# Antibody Fv variants against Streptomyces pyridoxamine 5'-phosphate oxidase

The target is pyridoxamine 5'-phosphate oxidase from Streptomyces: MSRATAELPAATRAFLTSPRTAAFTTLRPDGTPHVTPVRFSFDADTGLVRVTTRAGARKAWNVVAGGSAARVALCQADGFRWVTLEGRAAVTDDPARLAEAVRRYTNRYRAAPPAPPDLVVIEIAVDRVLSLNL

The starting Fv, numbered sequentially along each chain: VH: QVQLVESGGVVVQPGGSLRLSCAASGFTISKYTAHWVRQAPGKGLEWVSLIEADLGFKHYSDSVKGRFTISRDNSKNSLYLQMNSLRTEDTALYYCAKSLVAEGMSFEMDAWGQGTLVTVSS VL: QSVLTQPPSASGTPGQRVTISCSGSSANSYPPGVNWYQHLPGTAPKLLIYSNYKRPSGVPDRFSGSKSGTSASLAISGLQSEDEADYYCAALGDGLIFVFGGGTKLTVL

Folding the sequences together gives this model.
């Protein structure tokens, strides 16, 4: 269980259960930001965020390029209410971890994610949470 | 038909400079990750450099960083390697190669040229 | 820079199964995974396996790849005389440093 997420207020956890997209930020090799909307899952018990994508996607590549120090941010907003989850990220194509990401996505969005042949999951160990107006 | 043809390999003295070219045909070079790989006499393959698809971010092995520059000219559908401050250990057959898939980032080297020989000796 | 270690040689007889190992630092732990190349000197290298286990079109299914932790393997079943070649693993290290193993010379008896 991540210490940053073990003490999340009930309102924060409830907000993160809404099946909305979020803005996901990674850094390009030159340090400039790359931001796209993503679907995600958040496991409050482990503090893990999961984002499925293609292995060749810019966001996946940006995480790989940053290595063990790759930091990312994910912001879910609904009007003036928002939560940002920050942490270190890694990419995996391990079959068991992919299956878990697909299961959590399906539970959250009530539909399976796209499953291209090069499917990977970005796993984010959340260590900082920011929020407002919850 | 996908093809890559390297050129520019010659004998050059230590400390010299040399520019290698790789002409691509049958595909658009900028849509793929492109690489330089070398093989010194009696040695295995050594990765030298890559340039990313589209935006063209560049990456180098530690053995060449600061001395070599990879570049691409999309109008000529060509890849280049500018080699400065050459050393005898840079003597090798230099290959260019491209990734298998066009979209995004990939590292598998699907198509290769036949190589161009660079010899660094006094 | 990451190092990938392969045995310098391997051998087998026609019809046998041969495995070639590739072990290394954390490079084998990161996508996009381990690639395998077949290289006959005097020719261009050929991609056999990418993403640990995927075969490009035209590569026979008797070539297979696997990965466990920081170790990867190429398996060649039904060994044939034309499989005699040098074999290289390759992976991505930290900071987008692509690394080849030292290569394995496979002899078919």
């Amino acid at each position: 269980m991540s210490r940053a997420t073990a003490e999340l207020p009930a309102a924060t956890r409830a907000f993160l259960t809404s099946p909305r997209t979020a803005a996901f930020t990674t850094l390009r090799p030159d340090g400039t930001p790359h931001v796209t909307p993503v679907r995600f899952s958040f496991d409050a018990d482990t503090g893990l965020v999961r984002v499925t994508t293609r292995a060749g996607a810019r966001k996946a590549w940006n995480v790989v390029a940053g290595g063990s120090a790759a930091r990312v941010a994910l912001c879910q907003a609904d009007g003036f209410r928002w939560v940002t989850l920050e942490g270190r990220a890694a990419v995996t194509d391990d079959p068991a971890r992919l299956a878990e990401a697909v299961r959590r996505y399906t539970n959250r969005y009530r539909a399976a994610p796209p499953a291209p042949p090069d499917l990977v999951v970005i796993e984010i160990a959340v260590d900082r949470v920011l929020s407002l107006n919850l | 038909q996908v093809q890559l043809v390297e050129s520019g390999g010659v004998v050059v003295q230590p400390g010299g400079s040399l520019r290698l070219s790789c002409a691509a045909s049958g595909f658009t070079i900028s849509k793929y990750t492109a690489h330089w790989v070398r093989q010194a006499p009696g040695k295995g393959l050594e990765w030298v450099s890559l340039i990313e698809a589209d935006l063209g971010f560049k990456h180098y092995s530690d053995s060449v960083k600061g001395r070599f520059t990879i570049s691409r000219d999309n109008s000529k559908n060509s890849l280049y390697l500018q080699m400065n401050s050459l050393r005898t250990e840079d003597t090798a057959l230099y290959y260019c190669a491209k990734s298998l898939v066009a979209e995004g980032m990939s590292f598998e080297m699907d198509a290769w040229g036949q190589g161009t020989l660079v010899t660094v000796s006094s | 820079q990451s190092v990938l270690t392969q045995p310098p040689s391997a051998s087998g007889t026609p019809g046998q199964r041969v495995t070639i190992s590739c072990s290394g630092s954390s490079a084998n732990s990161y996508p996009p995974g381990v690639n395998w190349y077949q290289h006959l000197p005097g020719t261009a290298p050929k991609l056999l396996i990418y993403s640990n286990y995927k075969r490009p079109s035209g590569v026979p299914d008797r070539f297979s790849g696997s990965k466990s932790g920081t170790s990867a393997s190429l398996a060649i079943s039904g060994l044939q005389s034309e499989d005699e070649a040098d074999y290289y693993c390759a992976a991505l290290g930290d900071g987008l440093i692509f690394v080849f193993g030292g290569g394995t010379k496979l002899t078919v008896l």

All structures here are computed, and every effect on binding is a prediction that no experiment has checked.

1. The first variant makes the light-chain swaps P31L, K54Y and L96V. In the starting design, which is the incumbent, P31 rests on target V91 and T92, K54 hydrogen-bonds to the backbone of target P117, and L96 lies against target W61 and A65. The variant ranks far worse. It has no reliable modeled pose, so the loss cannot be traced to any one swap.

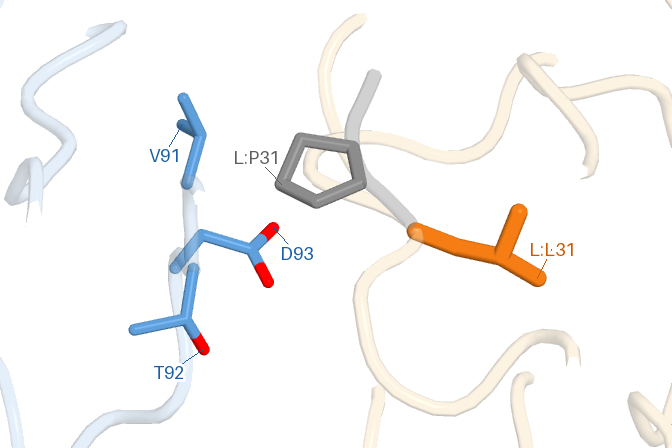
Light-chain P31L beside target V91, T92 and D93, with the old side chain gray, the new one orange and the target's residues blue. Throughout, dashed lines are the polar contacts of just the one model drawn; some don't hold up in repeat predictions, and the text doesn't count them.

2. Heavy-chain F57W and G104S come with light-chain G95S. F57, in CDR-H2, covers the target loop of R28, P29 and D30, while the two glycines graze target G56 and A65, respectively. This combination scores far below the incumbent, and its placement is uncertain. The larger indole may not fit the loop, or the glycine sites may lack room for a side chain.

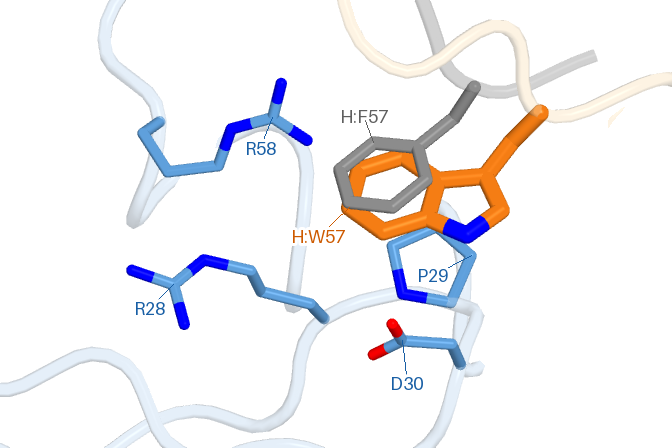
Heavy-chain F57W with target R28, P29, D30 and R58.

3. Heavy-chain F57Y adds a hydroxyl to the ring on that same target loop, alongside light-chain L92S and L96M. Both CDR-L3 leucines touch target W61, with L92 also reaching target V64 and L96 target A65. The result ranks worse. No dependable contacts emerge, though serine plausibly removes nonpolar cover from the target helix that carries W61.

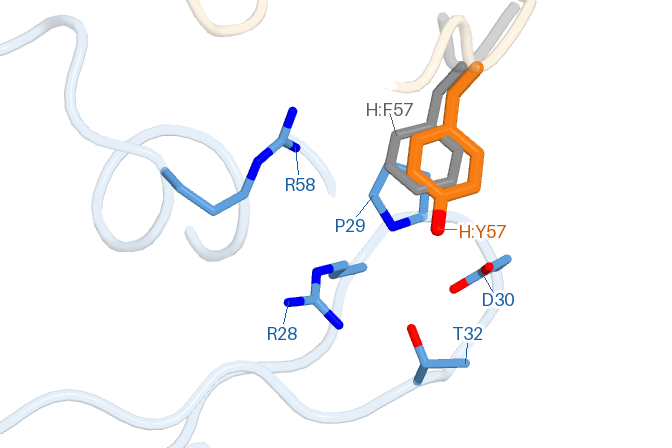
Heavy-chain F57Y, overlaid on the incumbent's pose, near target R28, P29, D30 and R58.

4. The light chain takes P31I, N52T and L96N. P31 sits on target V91 and T92, N52 brushes target D93, and L96 meets target W61 and A65. The variant scores below the incumbent and settles into no clear pose. A polar amide may suit the nonpolar helix face poorly, but the other swaps could matter as much.

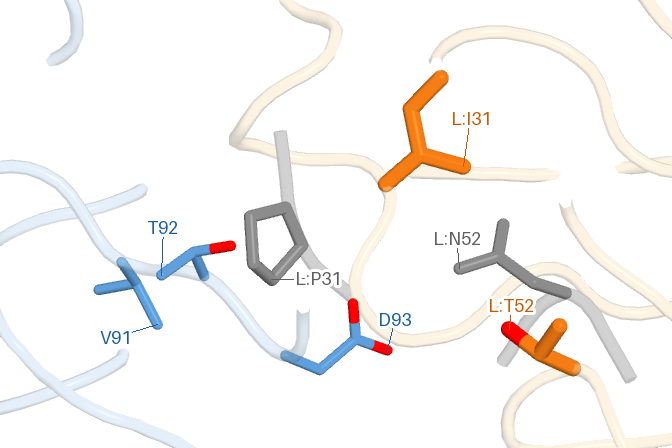
Light-chain P31I and N52T with target V91, T92 and D93.

5. Heavy-chain E52T is made alone, replacing a CDR-H2 glutamate that forms a salt bridge with target R58 and a hydrogen bond to target W61. It ranks far worse. The new contacts cannot be assigned with confidence, but threonine is short and neutral, so loss of the charge pair and the hydrogen bond is a likely cause.

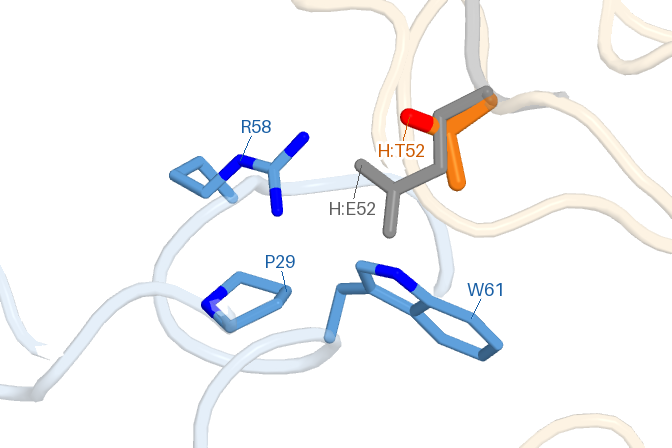
Heavy-chain E52T, overlaid on the incumbent's pose, with target P29, R58 and W61.

6. Light-chain G95T changes a CDR-L3 glycine that only just reaches target A65. The variant ranks worse than the incumbent, with no well-defined pose. So faint a contact hardly explains the result; a branched side chain may crowd the helix or disfavor a loop shape that glycine allows.

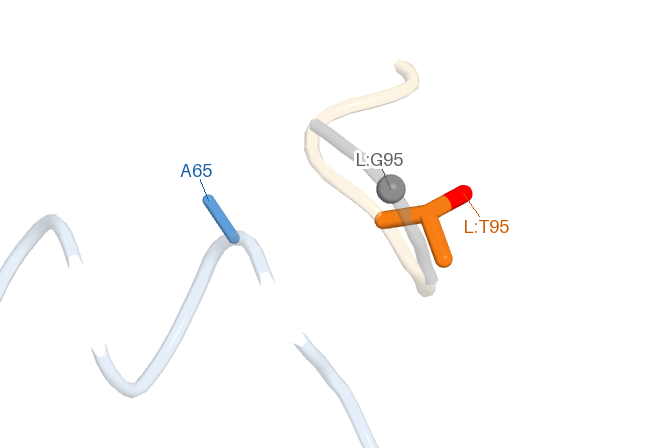
Light-chain G95T next to target A65.

7. Heavy-chain G104L joins light-chain L92I and L96F. The glycine skims target G56, and the leucines together cover target W61, V64 and A65. This set scores below the incumbent. Its position on the target is unresolved, but all the new side chains are hydrophobic, which suggests that size and shape matter as well as nonpolar character.

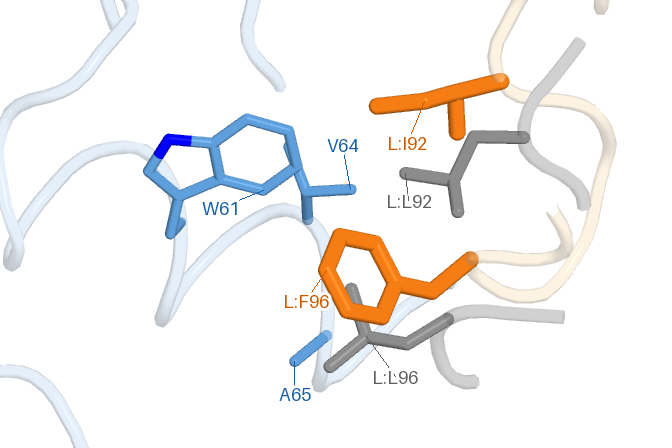
Light-chain L96F and L92I with target W61, V64 and A65.

8. Heavy-chain E52Q and E103N are combined with light-chain S51H. E52 pairs with target R58 and bonds to target W61, E103 lightly touches target G56, and S51 has no consistent partner. The variant ranks far worse and cannot be placed reliably. Glutamine keeps the length of glutamate without the charge, so the result fits a need for an acid at heavy-chain position 52, although that swap is not isolated.

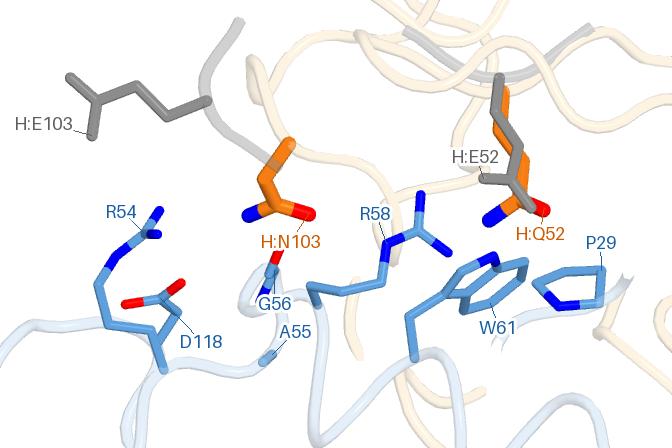
Heavy-chain E52Q and E103N, overlaid on the incumbent's pose, near target G56, R58 and W61.

9. This variant carries heavy-chain L55I and F107K with light-chain K54Y. L55 grazes target R28, F107 leans on target W61, and K54 bonds to the backbone of target P117. It scores below the incumbent, and its contacts are uncertain. A new positive charge near W61 or loss of the backbone bond could contribute. K54Y also appears in variant 1, there too with other swaps.

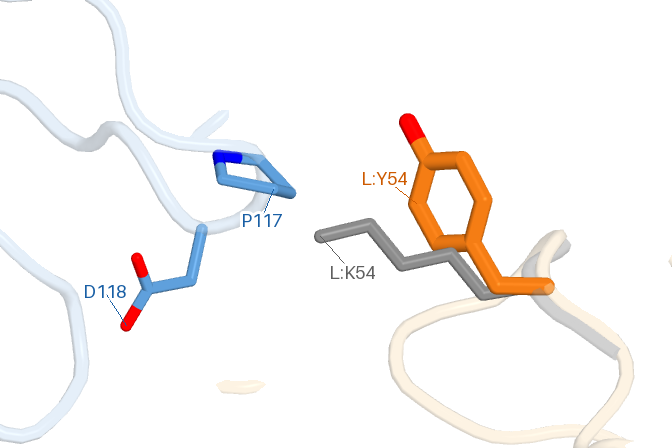
Light-chain K54Y, overlaid on the incumbent's pose, with target P117 and D118.

10. Light-chain P31S, on its own, replaces the CDR-L1 proline lying on the target strand at V91 and T92. The variant ranks better and becomes the incumbent. The pose shifts, leaving S31 in marginal contact with target D93, and heavy-chain E52 loses its hydrogen bond to target W61. These contacts do not explain the gain. Serine may relax the loop and frees a backbone NH; the bulkier leucine and isoleucine would free it too, but they appear only alongside other swaps.

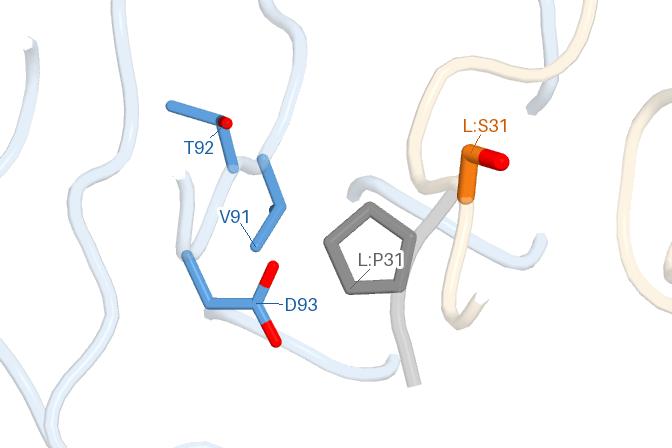
Light-chain P31S with target V91, T92 and D93.

11. Heavy-chain M105R comes with light-chain P32I and D94S. In the incumbent, M105 of CDR-H3 rests on target W61, P32 has no stable contact, and D94 touches target G67 and hydrogen-bonds to the backbone of target S68. The variant scores above the incumbent, and all three swaps carry forward. The pose moves again. R105 lies along target G56, R58 and W61 and bonds to the G56 backbone through both its own backbone and its side chain, despite the nearby positive charge of R58. I32 meets target V91, while S94 only skims target V64, G67 and S68. Target D93 gains hydrogen bonds from light-chain N52 and the backbones of light-chain S31 and G33, and light-chain Y30 leaves target V64 and V91. The new bonds probably outweigh the losses, though no single swap can take the credit.

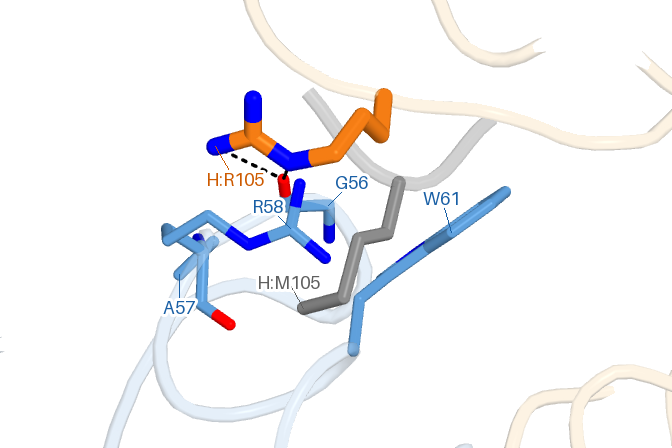
Heavy-chain M105R, with the two binders superimposed, beside target G56, A57, R58 and W61.

12. Heavy-chain E52I is tried with light-chain I32V and S94G. E52 bridges to target R58 and lies against target W61, I32 contacts target V91, and S94 brushes target V64, G67 and S68. The variant ranks far worse and yields no trustworthy pose. As with threonine and glutamine, removing the acid opposite R58 is the likeliest cause, though the light-chain swaps may add to it.

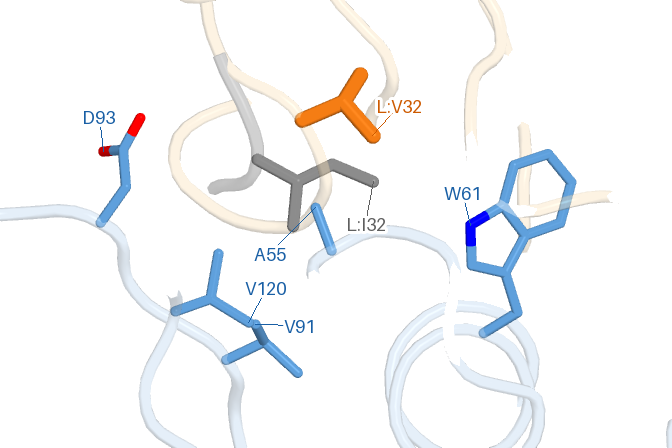
Light-chain I32V, overlaid on the incumbent's pose, among target A55, W61, V91, D93 and V120.

13. The light-chain swaps are Y30A, G93N and L96I. Y30 has a glancing contact with target D93, G93 has one with target V64, and L96 covers target W61, V64 and A65. The result scores far below the incumbent. I96 and N93 keep the same partners, and A30 just reaches target V91. Elsewhere, light-chain S31 loses its backbone bond with target D93, and light-chain K54 its bond to target P117. The cost may therefore come indirectly, through a change in how the light-chain loops sit.

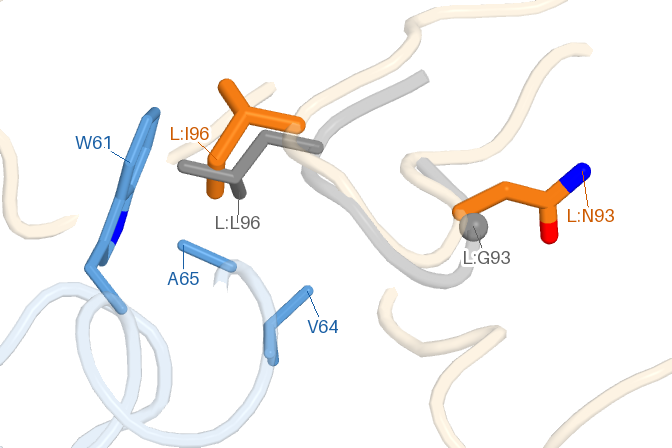
Light-chain L96I and G93N with target W61, V64 and A65.

14. Heavy-chain F107N accompanies light-chain N28T and S94Q. F107 presses on target W61, N28 has no lasting contact, and S94 grazes target V64, G67 and S68. This variant ranks better and replaces the incumbent. Q94 settles against target G67, N107 hardly reaches W61, and T28 still has no regular partner. Heavy-chain R105 loses its backbone-to-backbone bond with target G56, and light-chain I32 comes off target V91. The longer reach of glutamine may help, but the contacts do not clearly account for the gain.

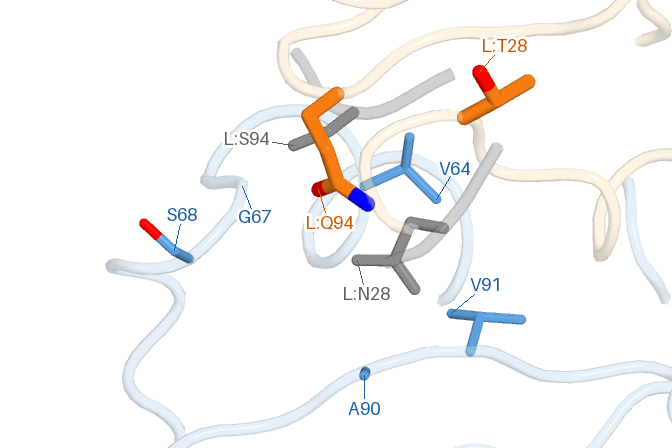
Light-chain S94Q and N28T with target V64, G67, S68, A90 and V91.

Variant 14 is the best design overall, ranking far better than the start with a confidently predicted interface. It carries heavy-chain M105R and F107N and light-chain N28T, P31S, P32I and D94Q, the last by way of serine.

Its sequence: VH: QVQLVESGGVVVQPGGSLRLSCAASGFTISKYTAHWVRQAPGKGLEWVSLIEADLGFKHYSDSVKGRFTISRDNSKNSLYLQMNSLRTEDTALYYCAKSLVAEGRSNEMDAWGQGTLVTVSS VL: QSVLTQPPSASGTPGQRVTISCSGSSATSYSIGVNWYQHLPGTAPKLLIYSNYKRPSGVPDRFSGSKSGTSASLAISGLQSEDEADYYCAALGQGLIFVFGGGTKLTVL

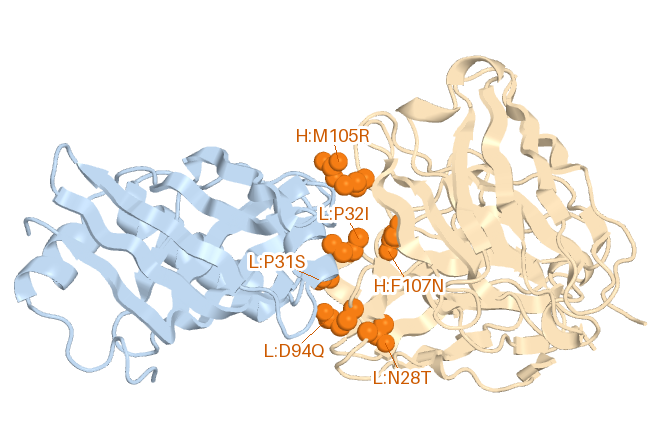
The whole final complex, with the target pale blue, the binder pale orange and the side chains that differ from the start as orange spheres.

Against this target, the predictions favor a binder that surrounds the helix bearing R58, W61, V64 and A65. The clearest preference is for glutamate at heavy-chain position 52, paired with target R58. Light-chain L96 covers the nonpolar face of the helix, and light-chain G95 bonds backbone to backbone with target V64. Heavy-chain position 105 accommodates arginine, long enough to lie along target R58 and W61 while bonding to G56. Beside the helix, the rings of heavy-chain F57 and H59 cover the target loop around P29.

Around target V91 to D93, the predictions favor small, polar serine over proline at light-chain position 31, where it ends up bonded to the V91 backbone. Target D93 takes a hydrogen bond from light-chain N52 and a salt bridge from light-chain framework K67. Light-chain I32 adds nonpolar contact with target A55 and V64, while light-chain Q94 and K54 rest on target G67 and P117, respectively. An aromatic ring at heavy-chain position 107 appears dispensable.

The swaps to avoid, on these predictions, are those that neutralize heavy-chain E52 or put threonine in place of light-chain G95. Replacing heavy-chain F57 or G104, or light-chain K54, L92 or L96, also accompanies a worse rank every time, but that evidence is weaker because none of them is changed alone.